# Reshaping a minibinder for ribosome-binding factor A

Our target was ribosome-binding factor A: MSTRQEKVNSLIQQLISQHLVEDKPEGITGLVTVTAVDVSGDLEHAKIFFSSLGQDPQDVLEILKKNIYEIQGVLYNKLEMKKVPRIAFISDSSGEYAEYISKVLKKLHGD

We started from this minibinder: QKKKFKSAQVAKLFLQNLIHYLREKIRDMSEEEAGDFILEFITENLSEEQMEELAKIARKEKFDSEHQKVVDLFLEAYEEYKEEKKNQ

Predicted starting complex, target first:
């Protein structure tokens, strides 16, 4: 992963995390945390991994999907880039998160 | 398996989110009820390594008075958690 991708990942994580605290979507009653962001190499898409404590992750996922345009709008307004990645939320209890974590661990151990 | 935060940035964001969450959940509770709720929540959902990392950040960061009350309850719950674990 490039240094540019790492910086974009960090910035998106911070912006979305701040939004979820300041303007929490209606219906979220659990503790929702962005645990990782994985932007594509062409910066056109970003996977937003989240955890949910105290609320069913699938219920949280549906609420996030319902509010996706507002959340995407936060990135358009605050991400000072000409290309703004289209986001998709993924529960960290899903197989997609397990694949992502496995990929990250392989890079750290040189596998 | 021991859980830990991926980075200091994730831990700090989690703490901010946790304090907001706890404030909402304990709003109508007595101090005793809030302490019990927080203790149960951290015991069920966090590893000790995560609790200590969050506590270190909480001791360093400045919060407004309303959030500081919640931070203090979290820190007290973590001290109680450590005492309970020591007596097992």
């Amino acid at each position: 992963m490039s240094t540019r991708q790492e910086k974009v990942n960090s910035l998106i994580q911070q912006l979305i995390s701040q939004h979820l605290v300041e303007d929490k979507p209606e219906g979220i009653t659990g503790l929702v945390t962005v645990t990782a962001v994985d932007v594509s190499g062409d910066l056109e898409h970003a996977k937003i991994f989240f955890s949910s404590l105290g609320q069913d992750p699938q219920d949280v996922l549906e609420i996030l999907k319902k509010n996706i345009y507002e959340i995407q709008g936060v990135l358009y307004n605050k991400l000072e880039m000409k290309k703004v990645p289209r986001i998709a939320f993924i529960s960290d209890s899903s197989g997609e998160y397990a694949e992502y974590i496995s990929k990250v661990l392989k890079k750290l151990h040189g596998d | 398996q021991k859980k830990k935060f991926k980075s200091a940035q994730v831990a700090k964001l989690f703490l901010q989110n946790l304090i907001h969450y706890l404030r909402e959940k304990i709003r109508d509770m007595s101090e005793e009820e809030a302490g019990d709720f927080i203790l149960e929540f951290i015991t069920e959902n966090l590893s000790e390594e995560q609790m200590e990392e969050l506590a270190k950040i909480a001791r360093k960061e400045k919060f407004d008075s309303e959030h500081q009350k919640v931070v203090d309850l979290f820190l007290e719950a973590y001290e109680e958690y450590k005492e309970e674990k020591k007596n097992q």

Every structure and binding outcome here was predicted by computer rather than measured.

## 1. N17→Q + N45→Y

On the binder's first helix, N17 lay against target V21 and L31 and hydrogen-bonded to the V32 backbone. On the second, N45 touched target L53.

Computationally, the binder carrying both changes bound better than the starting design, so it became the parent for what followed. Q17 hydrogen-bonded to the backbone of target S17 and met V21 and T33, while Y45 covered target L53 and G54. Binder L13 lost contact with target S17. Longer reach may have helped, though we cannot say at which position.

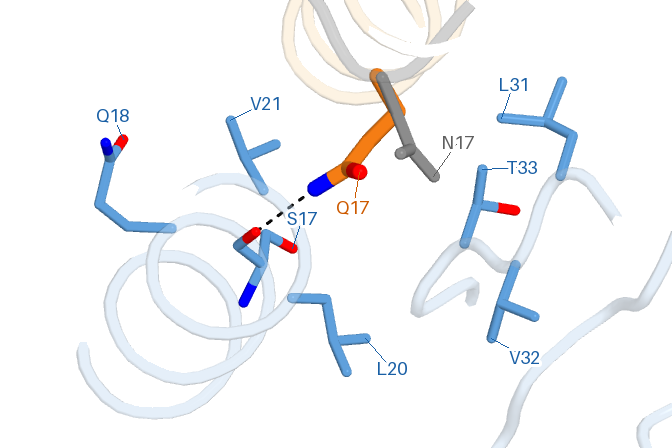
N17→Q near target S17, V21, V32 and T33, with the old side chain gray, the new one orange and target residues blue. In every panel, a dashed line is a polar contact in that particular model; some don't hold up in repeat predictions, and the text doesn't count them.

## 2. K6→L + E24→K

K6, in a binder loop, grazed target T35, A36, Y97 and I101. E24, on the first helix, formed a salt bridge with the target's K24.

These changes decreased the binder's predicted affinity, and the parent stayed. L6 rested on target I101, but the new lysine sat near target K24. Trading attraction for repulsion plausibly outweighed the nonpolar contact.

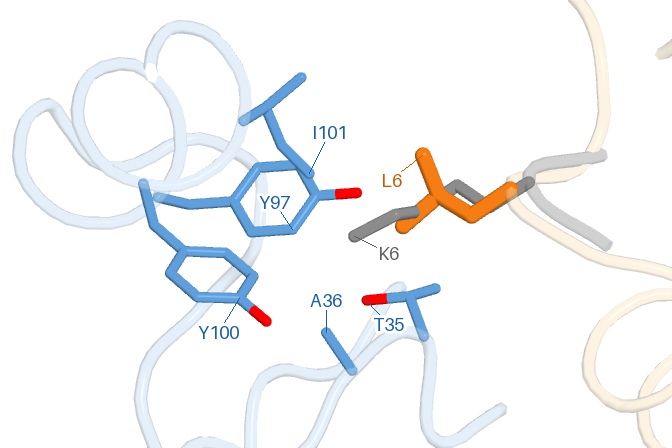
K6→L beside target T35, A36, Y97 and I101.

## 3. Q16→W

Next came Q16, a first-helix residue with no lasting contact with the target.

In the model, tryptophan made the binder stickier, and it was kept. W16 lay against Q18 and V21 on the target's helix. Binder Q17 now leaned on target S17, and its hydrogen bond moved to the V32 backbone. The broad ring probably covered surface that glutamine had left unused.

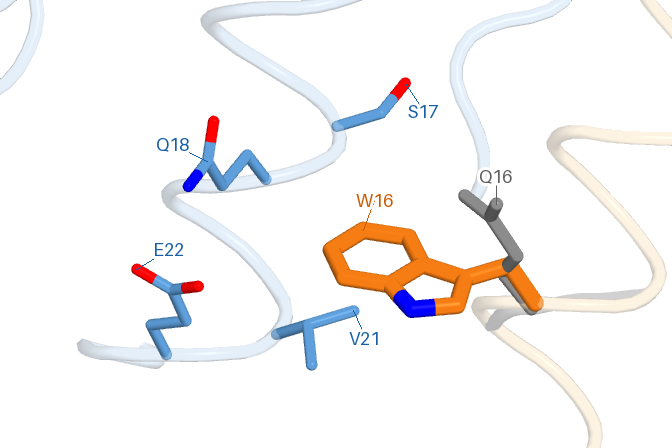
Q16→W with target S17, Q18, V21 and E22.

## 4. L18→K + H20→Y

Further along the first helix, L18 touched target L31, and H20 touched target V21.

This variant's predicted affinity fell sharply, and it was dropped. The model could not place the binder reliably, so we had no new contacts to read. A charge against nonpolar L31 was the natural suspect, although the tyrosine may have contributed.

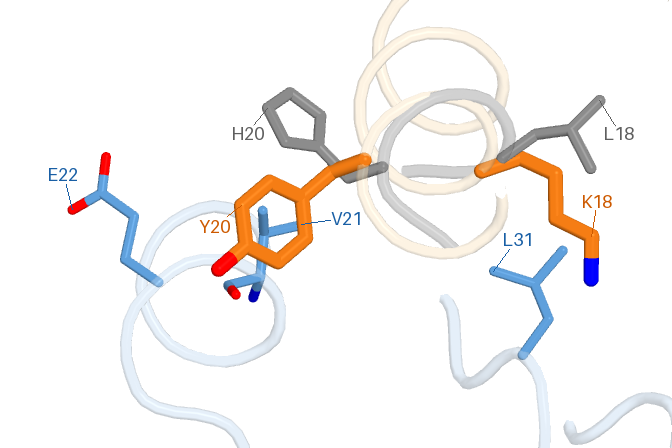
L18→K + H20→Y laid onto the parent's pose, near target V21, E22 and L31.

## 5. Y21→F + M51→L

The binder's Y21, also on the first helix, sat over target G30 and L31. M51, on the third helix, made no consistent target contact.

By computation, this variant compared favorably with the parent and replaced it. F21 touched the same residues, and L51 still had no regular partner, so the contacts did not explain the gain. Perhaps the site preferred a ring without a hydroxyl, or leucine suited the binder's own fold.

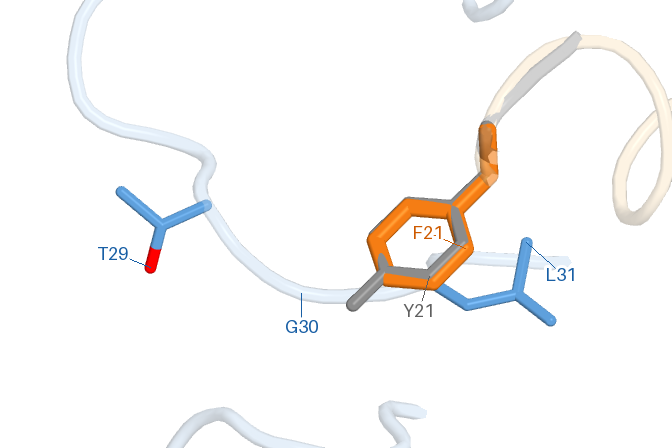
Y21→F beside target T29, G30 and L31.

## 6. F21→V + Y45→I

Here two binder rings gave way to branched side chains. F21 had covered target G30 and L31, and Y45 had covered target L53 and G54.

Together the changes greatly decreased modelled affinity, and neither was kept. No dependable binding arrangement emerged. Valine and isoleucine offer less surface than these rings and branch close to the backbone, so either could have spoiled the fit.

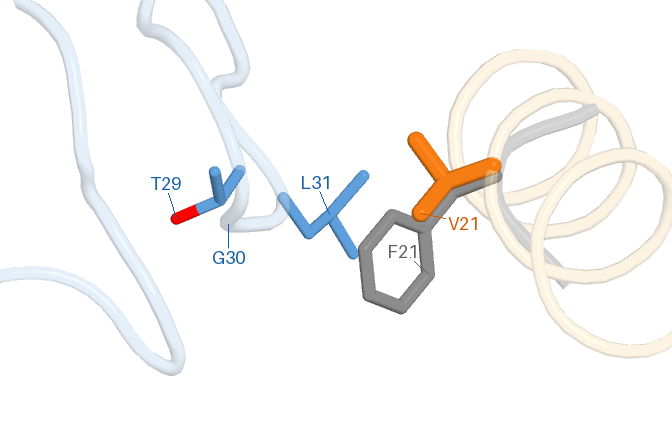
F21→V superimposed on the parent's pose, with target T29, G30 and L31.

## 7. F41→H + L46→F

From the binder's second helix, F41 reached target L31. L46, in the following loop, only brushed target L53.

The pair rendered the binder far less sticky in the prediction, and the parent stood. Its position on the target became uncertain. Polar histidine may have been a poor partner for L31, or the bulkier F46 may have disturbed the binder.

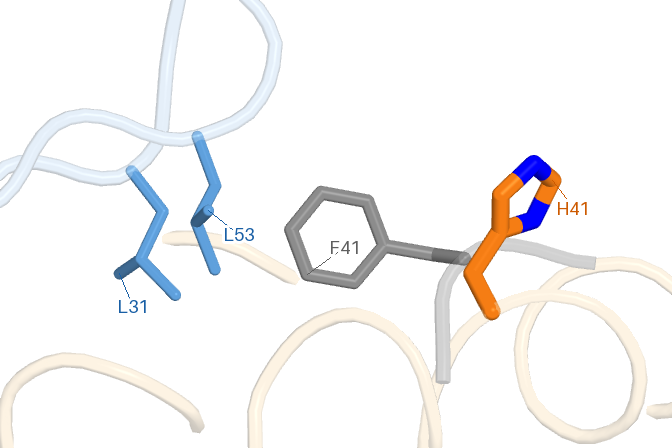
F41→H near target L31 and L53.

## 8. V10→D

Now consider V10, early in the binder's first helix, which made only glancing contact with target Q13 and T35.

The variant's computed affinity increased, giving us a new parent. D10 itself scarcely touched target Q13, but binder L13 regained its contact with target S17. The benefit may have been indirect: aspartate often suits the beginning of a helix, and could have helped seat this one.

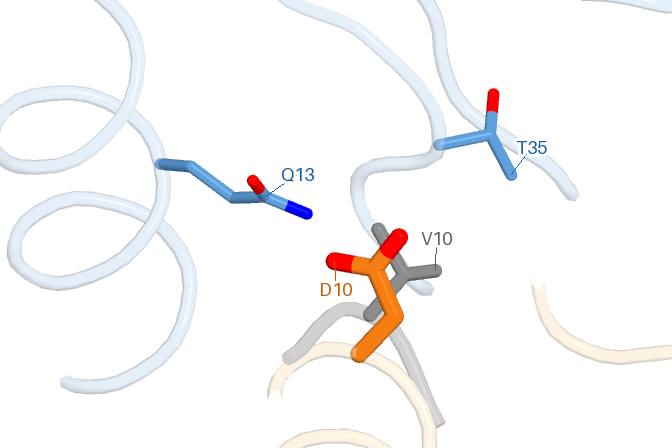
V10→D alongside target Q13 and T35.

## 9. W16→F + Q17→N

Binder W16 lay on target Q18 and V21. Its neighbor Q17 touched target V21 and T33 and hydrogen-bonded to the V32 backbone.

Computationally, this variant bound much less well than the parent and was set aside. F16 only skimmed V21. N17 kept the hydrogen bond but touched target L31 in place of V21 and T33, and binder L13 came away from target Q13 and S17. Both changes preserved chemical character, which suggested that size and reach mattered here.

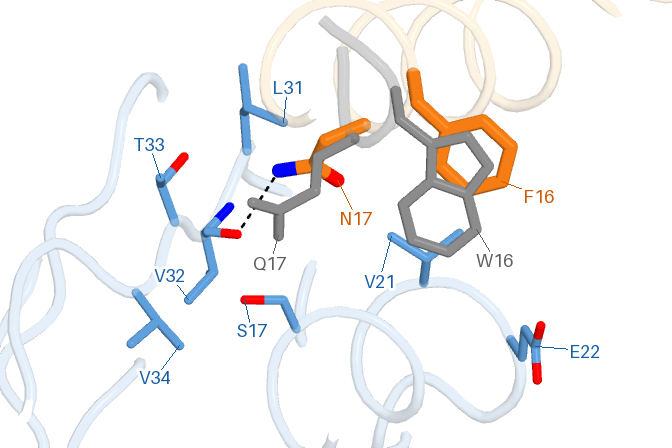
W16→F + Q17→N among target S17, V21, L31, V32 and T33.

## 10. F21→V + L46→Y

In the parent, F21 rested on target G30 and L31, while loop residue L46 lightly touched target L53.

These changes cut predicted affinity steeply, so the parent remained. The model found no convincing placement. Both variants containing V21 had now fared badly, which pointed toward the missing ring, although neither tested that change alone.

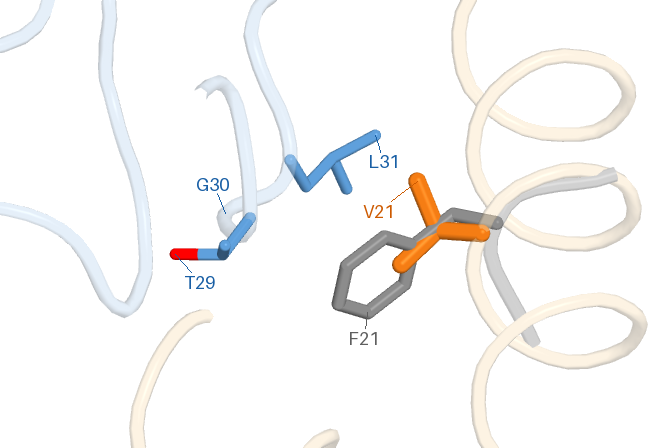
F21→V overlaid on the parent's pose beside target T29, G30 and L31.

## 11. L18→V

This change shortened binder L18, which sat against L31 on the target's strand.

Valine left the modelled binder much less sticky and was not retained. V18 hardly reached L31, binder F14 lost target L53, and binder Q17 lost its hydrogen bond to target V32. Notice that being nonpolar was not enough. Leucine's length and shape apparently supported the neighboring contacts too.

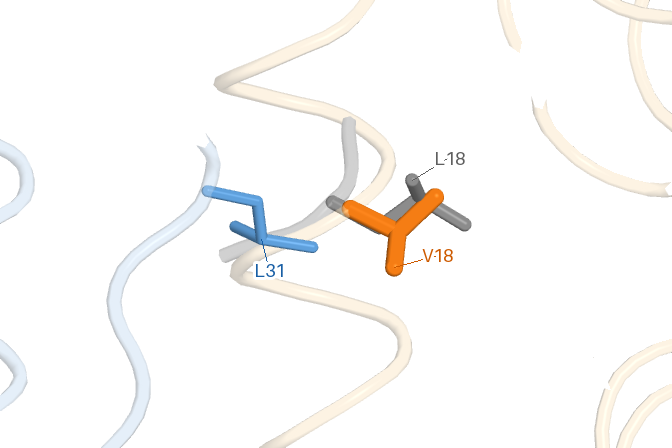
L18→V next to target L31.

## 12. F14→V

One helical turn earlier, binder F14 spanned the target's strand residues L31, T33 and L53.

The variant's expected affinity dropped a long way, and the parent held. V14 kept only T33. Because this change came alone, we could reasonably infer that the large ring was needed to bridge across to the target's leucines.

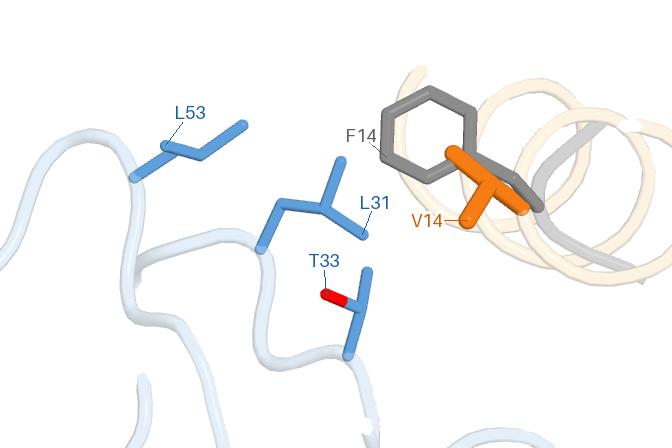
F14→V facing target L31, T33 and L53.

## 13. K6→E + L46→F

Both positions lay in binder loops. By now K6 hydrogen-bonded to the backbone of target T35, while L46 still just grazed target L53.

In the computation, this variant compared very unfavorably with the parent and was discarded. The binder shifted, leaving E6 faintly touching target K107 and D111, and F46 against L53. Binder A11 met target V104, and binder F14 and Q50 met I101. Meanwhile, binder L13, F14 and Q17 lost target Q13, L53 and T33, respectively. Losing the lysine's anchor or adding the ring could have caused the move, and the new contacts apparently did not compensate.

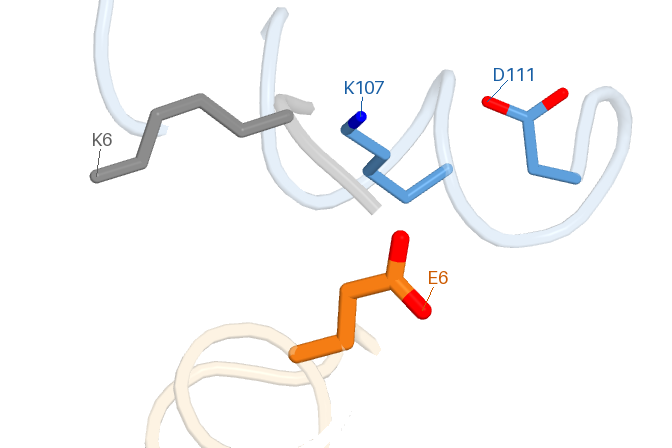
K6→E near target K107 and D111, with the parent laid onto the new pose.

## 14. D10→A + Y45→E

Binder D10 was in marginal contact with target Q13, and binder Y45 lay across target L53 and G54.

The changes lowered predicted affinity and were not carried forward. A10 had no persistent contact, while E45 kept L53 but lost G54. A charged side chain probably covered this patch less well than a ring, though removing the previously helpful aspartate may also have cost something.

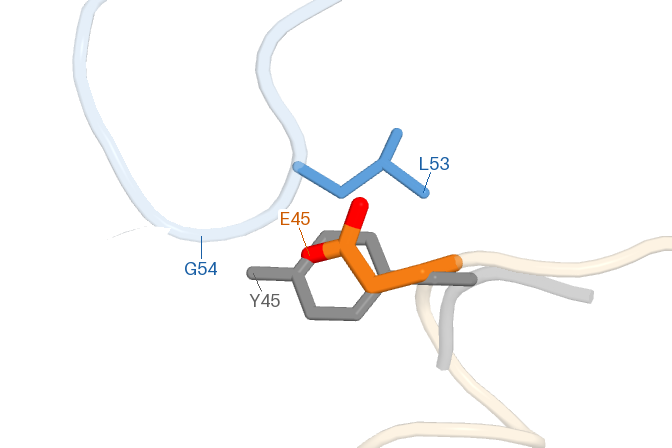
Y45→E by target L53 and G54.

## 15. Q17→W + L18→N

Back on the first helix, Q17 touched target V21 and T33 and bonded to the V32 backbone, while L18 met target L31.

This pair made the binder far less sticky in the model, leaving the parent in place. No trustworthy complex was predicted. Tryptophan may have crowded the site of the hydrogen bond, and asparagine was probably too short and polar for L31.

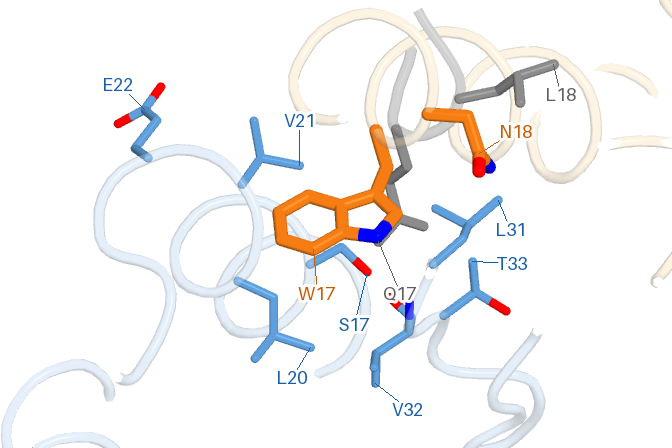
Q17→W + L18→N placed on the parent's pose, with target V21, L31, V32 and T33.

## 16. W16→L + F21→S

The binder's W16 covered target Q18 and V21, and its F21 covered target G30 and L31.

The variant's computed affinity decreased greatly, and it was rejected. The model could not settle on how it bound. Removing aromatic surface from both patches was a plausible cause, but we could not separate the two effects.

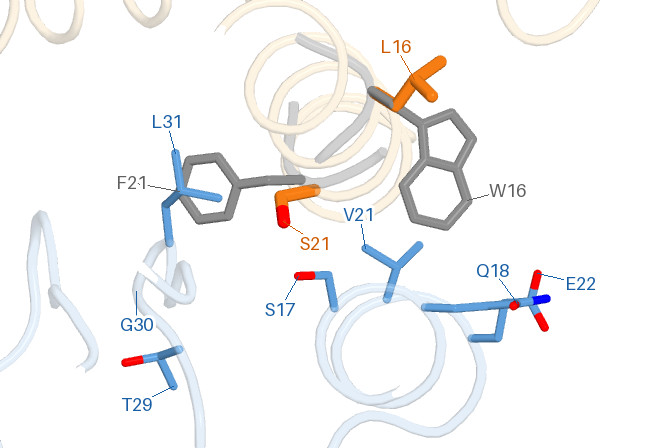
W16→L + F21→S mapped onto the parent's pose, near target Q18, V21, G30 and L31.

## What this target wanted from a binder

The best design came from variant 8 and carried V10→D + Q16→W + N17→Q + Y21→F + N45→Y + M51→L. It was predicted to bind far better than the start, with a confidently modelled interface.

Here is its sequence: QKKKFKSAQDAKLFLWQLIHFLREKIRDMSEEEAGDFILEFITEYLSEEQLEELAKIARKEKFDSEHQKVVDLFLEAYEEYKEEKKNQ

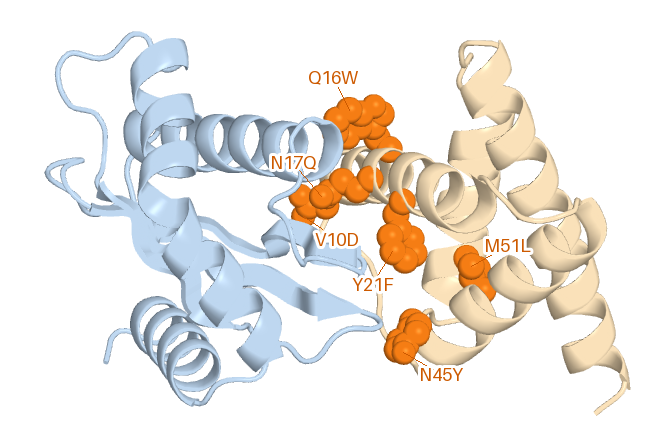
The final complex, with the target pale blue, the binder pale orange and side chains that differ from the start as orange spheres.

So what should you take away? The predictions favored large nonpolar side chains around target L31 and L53, supplied by binder F14, L18, F21 and F41, with Y45 extending to target G54. The evidence was cleanest for phenylalanine at 14 and leucine at 18, since the others were only changed in pairs.

Against the target's helix, they favored tryptophan at binder position 16, accompanied by contacts from L13 and H20, and aspartate at the fringe position 10. Binder K6, Q17 and K25 supplied hydrogen bonds to the target backbone at T35, V32 and T29, respectively.

The predictions disfavored shrinking the central side chains, even to another nonpolar residue. More tentatively, they argued against putting polar or charged groups on the target's leucine patch, or a positive charge beside its K24.